# Side-chain replacements in a minibinder against an RsbRD N-terminal domain

Target, the RsbT co-antagonist protein RsbRD N-terminal domain-containing protein from Desulfobulbaceae: MTLEQFLAENKGELQDRWVDRVLDSYAGDAATIFKGEQDRFANPVGYNTRHTLTAIYSLLFDQPEVDLQRLKAELETFIKIRAVQTFTPASAVGFIYDLKAVVRHAVGKQRDLTVSQEEWANFHDTLDQLALVVFDLYMASRERLFQAHLNEIKTMNHMLTKHGCPSAGLVDKTTQLMADVQPLHTQSNEAR

Starting binder, 90 residues: MKKVIKKLKKSASKYKKKFKELLLSLDEDDTLKELVDKVLEHFPGIDIGIALIYAGRIQELYDDDDPDIDEDDAIKLLANLERYYEANVN

Modelled complex:
Amino acid sequence: MTLEQFLAENKGELQDRWVDRVLDSYAGDAATIFKGEQDRFANPVGYNTRHTLTAIYSLLFDQPEVDLQRLKAELETFIKIRAVQTFTPASAVGFIYDLKAVVRHAVGKQRDLTVSQEEWANFHDTLDQLALVVFDLYMASRERLFQAHLNEIKTMNHMLTKHGCPSAGLVDKTTQLMADVQPLHTQSNEAR
Amino acid sequence: MKKVIKKLKKSASKYKKKFKELLLSLDEDDTLKELVDKVLEHFPGIDIGIALIYAGRIQELYDDDDPDIDEDDAIKLLANLERYYEANVN
Repeated sequence: MTLEQFLAENKGELQDRWVDRVLDSYAGDAATIFKGEQDRFANPVGYNTRHTLTAIYSLLFDQPEVDLQRLKAELETFIKIRAVQTFTPASAVGFIYDLKAVVRHAVGKQRDLTVSQEEWANFHDTLDQLALVVFDLYMASRERLFQAHLNEIKTMNHMLTKHGCPSAGLVDKTTQLMADVQPLHTQSNEAR
Repeated sequence: MKKVIKKLKKSASKYKKKFKELLLSLDEDDTLKELVDKVLEHFPGIDIGIALIYAGRIQELYDDDDPDIDEDDAIKLLANLERYYEANVN
């Protein structure tokens, strides 16, 4: 039995273990709550995580060809939600490496299964490339959040400069007195 | 799904304060952004990504065309949100 056959034939168990391991990234009692009943209303976080990770697993290992466009779309959706959560960057993107651990453990428990070095190399190369895609998606989401904060800072600085410290010292008392002629609205285009 | 939310609002007095306050604040015209803001307002300190997930499910409660969604789904959702909040934030 090849590693590819093992991953397809055991997908239910491997998907379940992967979901559980990823849900363990949530603190204490949250992880327990999210591992509960699999219903989109009774357990929306657990359901969303399971739905996404099982889809990603099936796209990788339960199809004759990898549909890269669908795979990237599932990853992007999942990562956008994780990027706004309070995870460290490593925790937010590390769910790919959780799958490596799950598969290594499951193969190790199969006493009669020997995976060749080439099979392992292909598996790791696939997941390593996906981890880089995930990293890019995460950074794109974080950059968008950073730009939104930068725009807020620009707006606040413009307002503070307009209403802010007129005590610029002895050099600019005349400039301060003329500050009532101010183009607050011309300093920056309005926020978008 | 006006009917589901409307039915729950009629019996709102029997639920805990945060559950009731969020429920009574829901508007059929709420956008996802407004729902996220409402979840965060009534359950302060929840992770925003988690709030987004709950808000998306609340938005599904407004879908009048889904025959599989009922009052019990809304109760389960808000109860799960409250359990998460009590265990991890409050």

The site centred on target loop residues R40, F41 and A42 and the adjoining helical P44 and V45. Target A30, I33 and F34 formed one flank, and I81, V84 and Q85 another. The binder covered this surface with helices 4 and 5 and nearby loops.

All structures and outcomes here came from computational prediction, not measurement, and real binding may differ. Every replacement was made in the binder's current lead, initially the starting sequence.

## 1. D47Q

Binder loop residue D47 lay against target Q85 and formed hydrogen bonds with T86, including its backbone. With glutamine there, predicted affinity decreased. Q47 kept one hydrogen bond to T86 but lost the backbone bond and the Q85 contact, suggesting that the shorter, charged aspartate fitted this loop better.

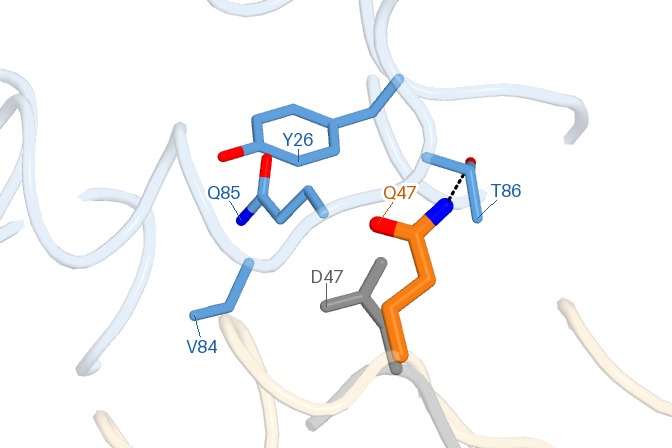
D47Q near target Q85 and T86, with the old side chain gray, the new one orange and target residues blue. These views use one predicted model apiece and draw its polar contacts as dashes; a bond that most other predictions lack is treated as absent in the text.

## 2. I50V + L52I + I69V

In helix 4, I50 touched target Y26, F34 and V45, while L52 grazed I81. Loop residue I69 rested on target F41. The replacements were predicted to stabilize the complex, and this design became the current lead.

V50 kept F34 and V45, I52 sat more closely against target I81, and V69 retained F41. Binder D47 switched its hydrogen bonding from target T86 to Q85. A better hydrophobic fit may explain the gain, though no replacement was isolated.

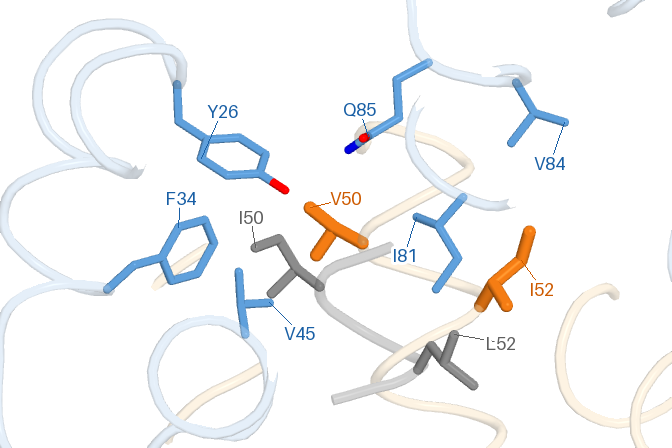
I50V and L52I with target Y26, F34, V45 and I81.

## 3. E41K + R57W + A87K

R57, in helix 4, lay across target R40, F41 and P44 and hydrogen-bonded to N48 and the R40 backbone. A87 in helix 5 brushed target D29 and I33, and E41 had no stable contact. Predicted affinity fell sharply.

The binder shifted, with W57 against target P44 and I81 and K87 in a salt bridge with D29. Losing the arginine's hold on the target loop probably outweighed these new contacts.

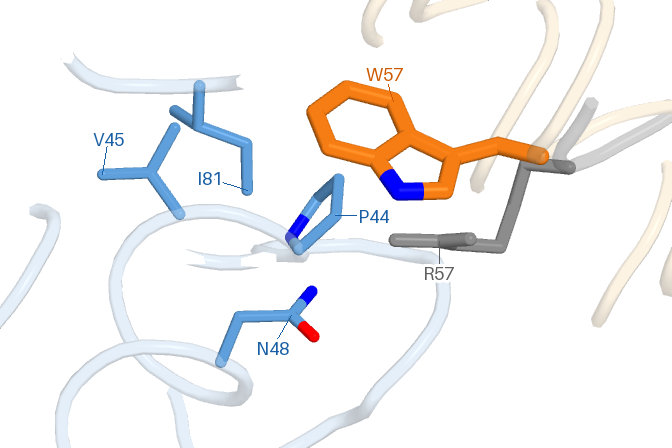
R57W, superimposed, with target P44, V45, N48 and I81.

## 4. K33H + D47A + R57K + Y84E

D47 bonded to target Q85, R57 spanned the R40 loop, and Y84 in helix 5 covered A30 and F34. Binder K33 lay outside the interface. The combination was predicted to destabilize the complex severely, and no reliable binding mode emerged. Lysine preserved the charge at position 57 but not the flat guanidinium group; the lost aspartate and aromatic ring could also have been responsible.

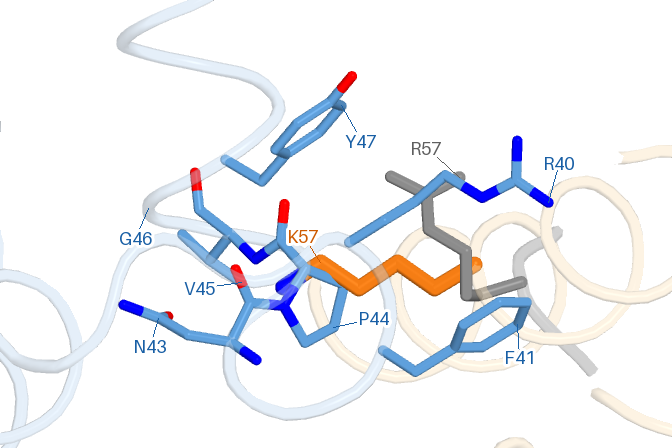
R57K, superimposed, with target R40, F41 and P44.

## 5. L32Q + D66G + N80S + Y84K

Loop residue D66 formed a salt bridge with target R40, and N80 in helix 5 bonded to the A42 backbone. Y84 contacted target A30 and F34, whereas L32 made no lasting contact. A large decrease in predicted affinity followed, with the binder's placement uncertain. Glycine could not supply the salt bridge, serine may have been too short, and lysine probably suited the nonpolar patch poorly.

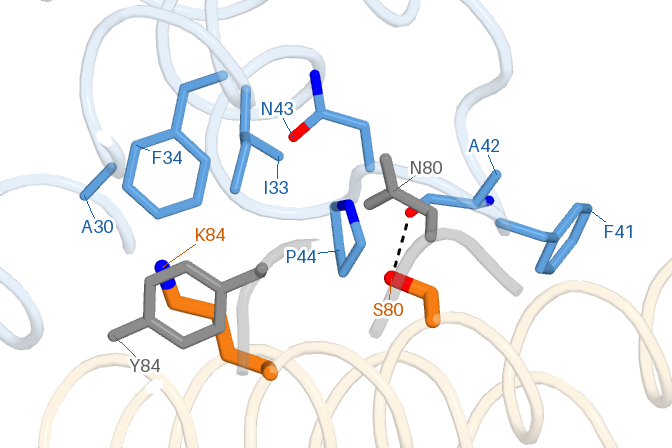
N80S and Y84K with target A30, F34 and A42.

## 6. K20R + E21D + I48K + A87K

K20 and E21, in helix 2, were away from the target. I48 in helix 4 touched target V84, and A87 only skimmed D29 and I33. Predicted affinity increased, and all four replacements were carried forward.

K48 still touched target V84, and K87 now lay against I33. Lysine's hydrocarbon stem can cover a nonpolar surface while its charge stays in water, which may have suited these edge positions. Individual contributions remained unresolved.

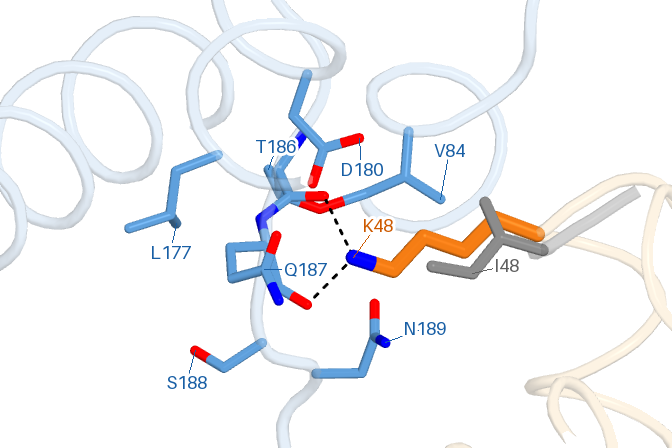
I48K with target V84, D180 and Q187.

## 7. D47N + K48V + I52N + D73E

D47, K48 and I52 faced the flank formed by target I81, V84 and Q85, while D73 in helix 5 touched F41. This set was predicted to destabilize the complex strongly, leaving no dependable pose. Neutralizing D47 and placing a polar asparagine beside hydrophobic I81 and V84 were both plausible causes.

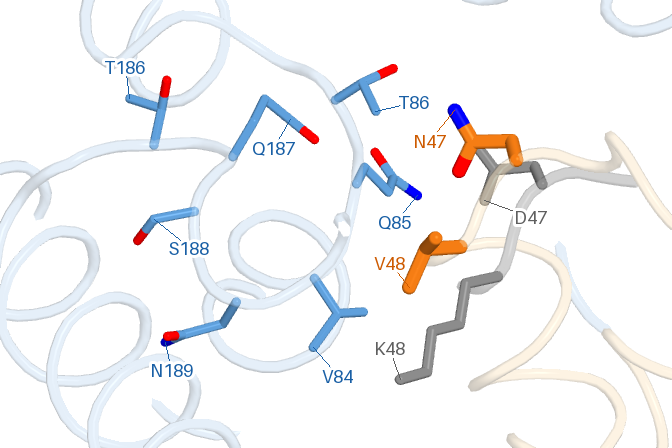
D47N and K48V with target V84, Q85 and T86.

## 8. R57W

R57 contacted target R40, F41 and P44 and bonded to N48 and the R40 backbone. Tryptophan alone greatly decreased predicted affinity, and the binder could not be placed with confidence. The rigid indole probably could not reproduce the arginine's reach and hydrogen bonding. This replacement could by itself have accounted for the loss in design 3.

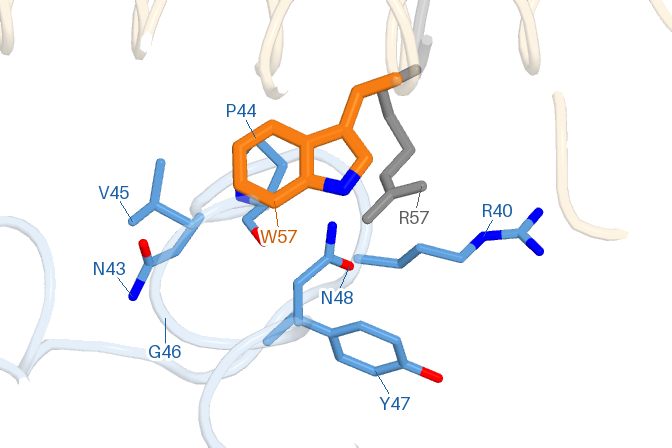
R57W, superimposed, with target R40, P44 and N48.

## 9. K48P + R57M + Y84F

K48 rested on target V84, R57 on the R40 loop, and Y84 on A30 and F34. Predicted affinity dropped steeply.

F84 kept the tyrosine's contacts, while P48 touched target M178 instead of V84. M57 preserved the packing against target R40, F41 and P44 but neither hydrogen bond. Packing alone thus appeared insufficient at position 57, although proline may also have disturbed helix 4.

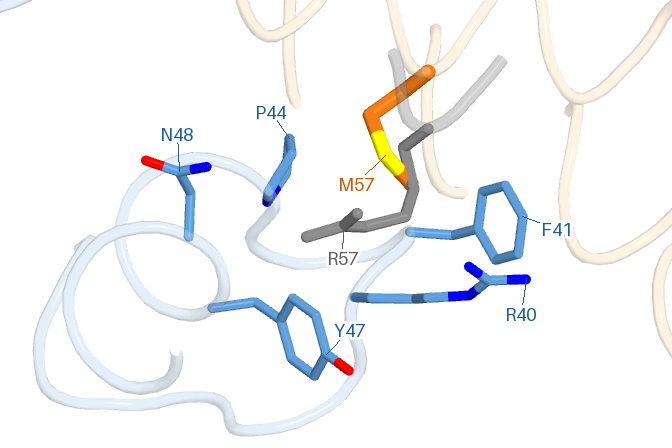
R57M with target R40, F41, P44 and N48.

## 10. R57I + E60V + D73E

R57 bonded to the backbone of target R40, and E60, a turn further along helix 4, formed a salt bridge with the same residue. D73 lay on target F41. The model predicted marked destabilization and gave no trustworthy arrangement of the chains. Neither isoleucine nor valine could replace the polar links to R40, a likely source of the loss.

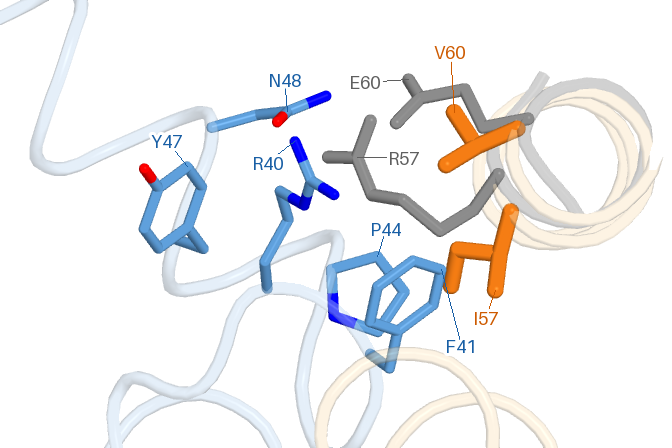
R57I and E60V, superimposed, with target R40, F41 and P44.

## 11. K87Y

K87, near the end of helix 5, lay against target I33. Tyrosine was predicted to destabilize the complex. Y87 lost I33 and made only a glancing contact with D29. The flexible lysine apparently followed this surface better than a ring, and its charge may have complemented the nearby aspartate.

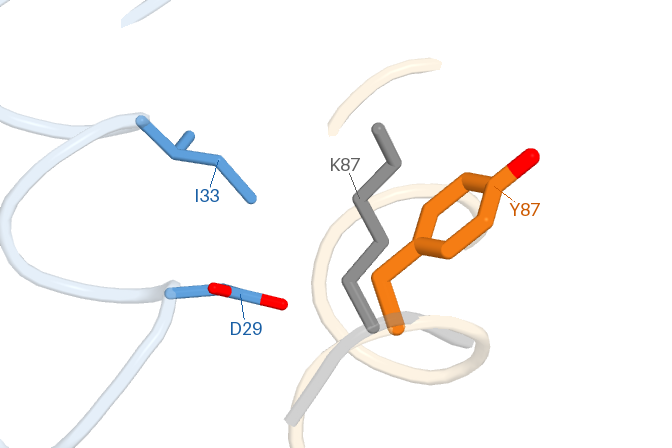
K87Y with target D29 and I33.

## 12. Y54D + K76R + L77F

Y54 in helix 4 touched target P44. In helix 5, K76 touched target A42, and L77 contacted F41 and P44. Predicted affinity decreased greatly, and no well-defined complex was obtained. Aspartate put a charge where a ring had covered proline, and phenylalanine may have crowded the closely packed centre.

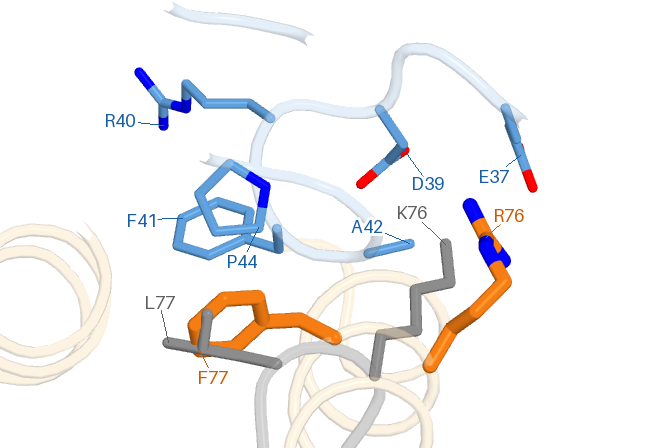
K76R and L77F, superimposed, with target F41, A42 and P44.

## 13. L78K

L78, in helix 5, had no persistent contact with the target. With lysine in its place, predicted affinity rose, and the design became the current lead.

K78 did not contact the target either. Elsewhere, I53 gained contact with target N48 and E60 with F41, while D73 came close to the like-charged D39 and R57 lost its bond to N48. These small rearrangements did not clearly explain the gain, which was probably indirect.

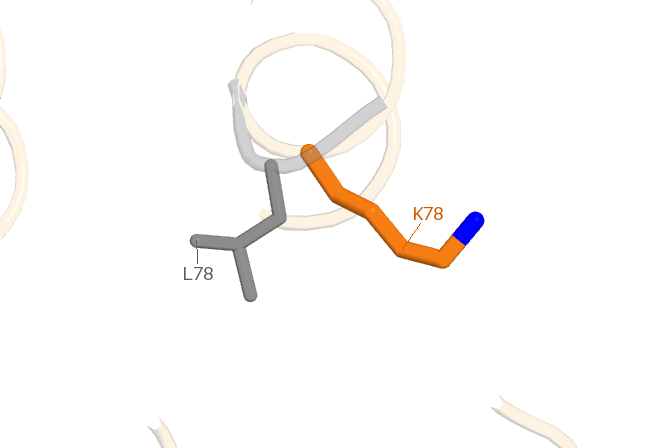
L78K, with no target residue close enough to be drawn.

## 14. G49S + V50L + E60K + Y84E

G49 in helix 4 lightly touched target I81, V84 and Q85, and V50 lay on F34 and V45. E60 paired with target R40 and touched F41, while Y84 covered A30 and F34. The replacements were predicted to destabilize the complex substantially.

The binder adopted a different pose, with S49 grazing target F34, P44 and V45, L50 on Q85, K60 on A27, and E84 out of contact. Charge reversal beside R40, added bulk and loss of the tyrosine could each have displaced it.

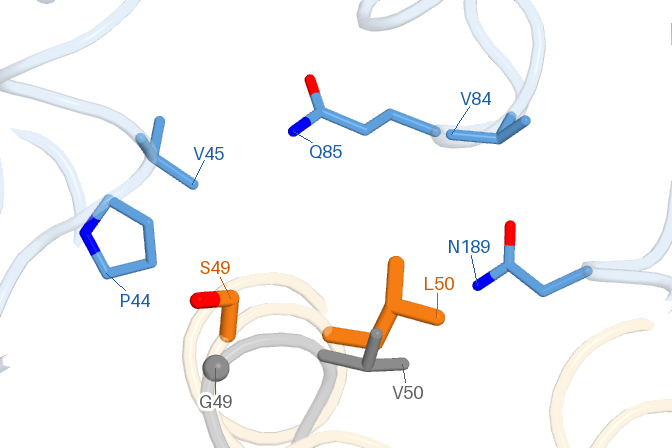
V50L and G49S, superimposed, with target P44, V45 and Q85.

## 15. K48R + R57E + E60P + D66N

K48 touched target V84, while R57, E60 and D66 all engaged R40. Predicted affinity was far lower, and the binding geometry was unresolved. Both acidic partners of R40 had been removed along with the arginine that bound its backbone, and proline may have distorted helix 4.

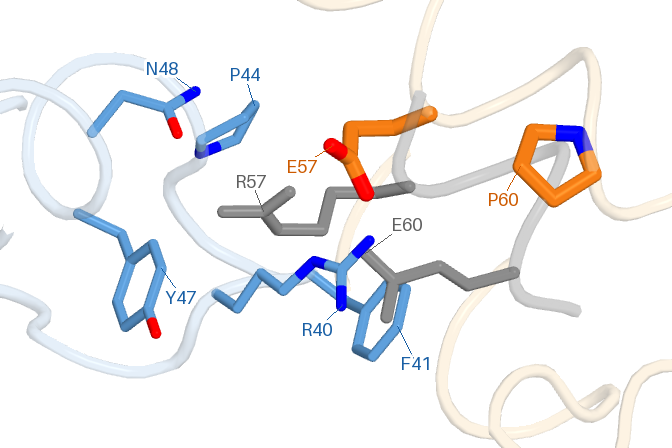
R57E and E60P with target R40, F41 and P44.

## 16. I53M

I53, in helix 4, contacted target P44, V45, N48 and I81. Methionine left predicted affinity essentially unchanged, and the current lead was retained.

M53 kept all these contacts except P44. R57 regained its bond to target N48 but approached the positive charge of R40, while L77 lost contact with F41 and N80 with P44. The site appeared to tolerate either hydrophobic shape.

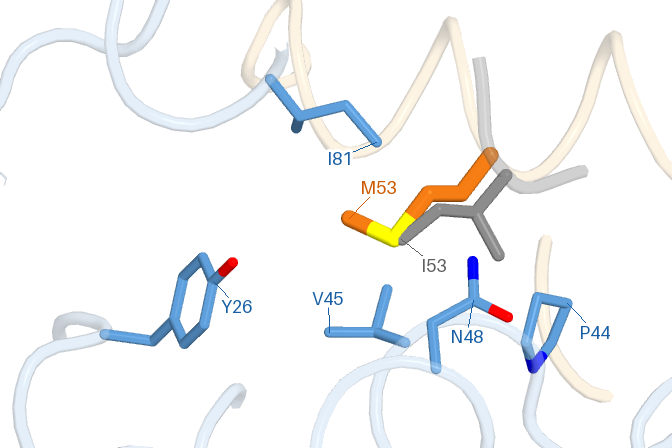
I53M with target P44, V45, N48 and I81.

## 17. H42K + I52Q + R57I

Binder H42, in helix 3, made no stable contact, I52 brushed target I81 and V84, and R57 held the R40 loop. Strong destabilization was predicted, without a credible docked structure. Isoleucine at position 57 could not bond to the target backbone, consistent with the earlier losses there, though polar Q52 may have contributed.

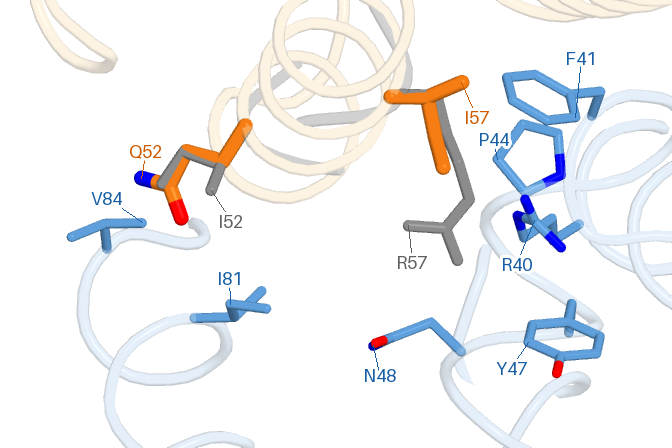
R57I and I52Q, superimposed, with target R40, P44, I81 and V84.

## 18. R83Y

R83, in helix 5, lay against target I33. This single replacement caused a large decrease in predicted affinity. Y83 still touched I33, so the contacts did not explain the loss. As at position 87, a flexible, positively charged side chain fared better than tyrosine.

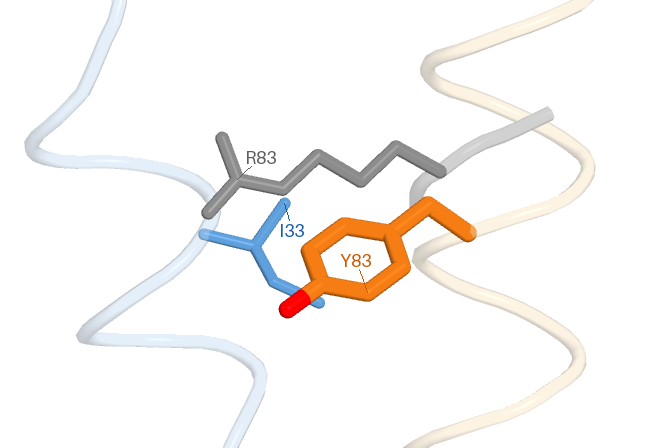
R83Y with target I33.

## Final design and target preferences

Design 13 was the best overall, with a confidently modelled interface and much higher predicted affinity than the start. It carried K20R + E21D + I48K + I50V + L52I + I69V + L78K + A87K.

Final sequence: MKKVIKKLKKSASKYKKKFRDLLLSLDEDDTLKELVDKVLEHFPGIDKGVAIIYAGRIQELYDDDDPDVDEDDAIKLKANLERYYEKNVN

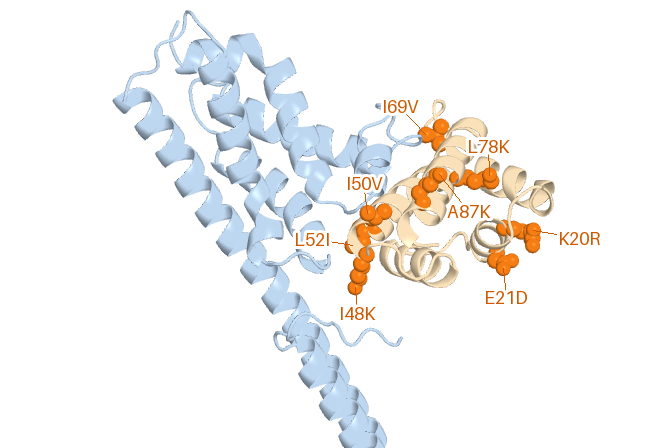
The final complex, with the target pale blue, the binder pale orange and side chains differing from the start as orange spheres.

The predictions favored a binder that surrounded the target's R40–P44 segment. Binder R57 combined packing with a hydrogen bond to the R40 backbone, and every design replacing it fared much worse, although only tryptophan was tested alone. Acidic E60 and D66 paired with target R40, and N80 bonded to the A42 backbone. Binder L61, V69 and L77 enclosed target F41, and Y54 covered P44. Support for these other positions came from contacts or combined replacements.

Nearby, the predictions favored aliphatic residues at binder positions 50, 52 and 53, with isoleucine and methionine comparable at 53, and an aromatic ring at 84 over target A30 and F34. At the edges, they preferred aspartate at 47 beside target Q85, and long, basic side chains at 83 and 87 beside I33. Lysine also suited position 78, outside the interface.

The changes to avoid, on this modelled evidence, were replacing R57, removing the acids around target R40, putting charges at binder positions 54 or 84, introducing proline into helix 4, and placing tyrosine at 83 or 87.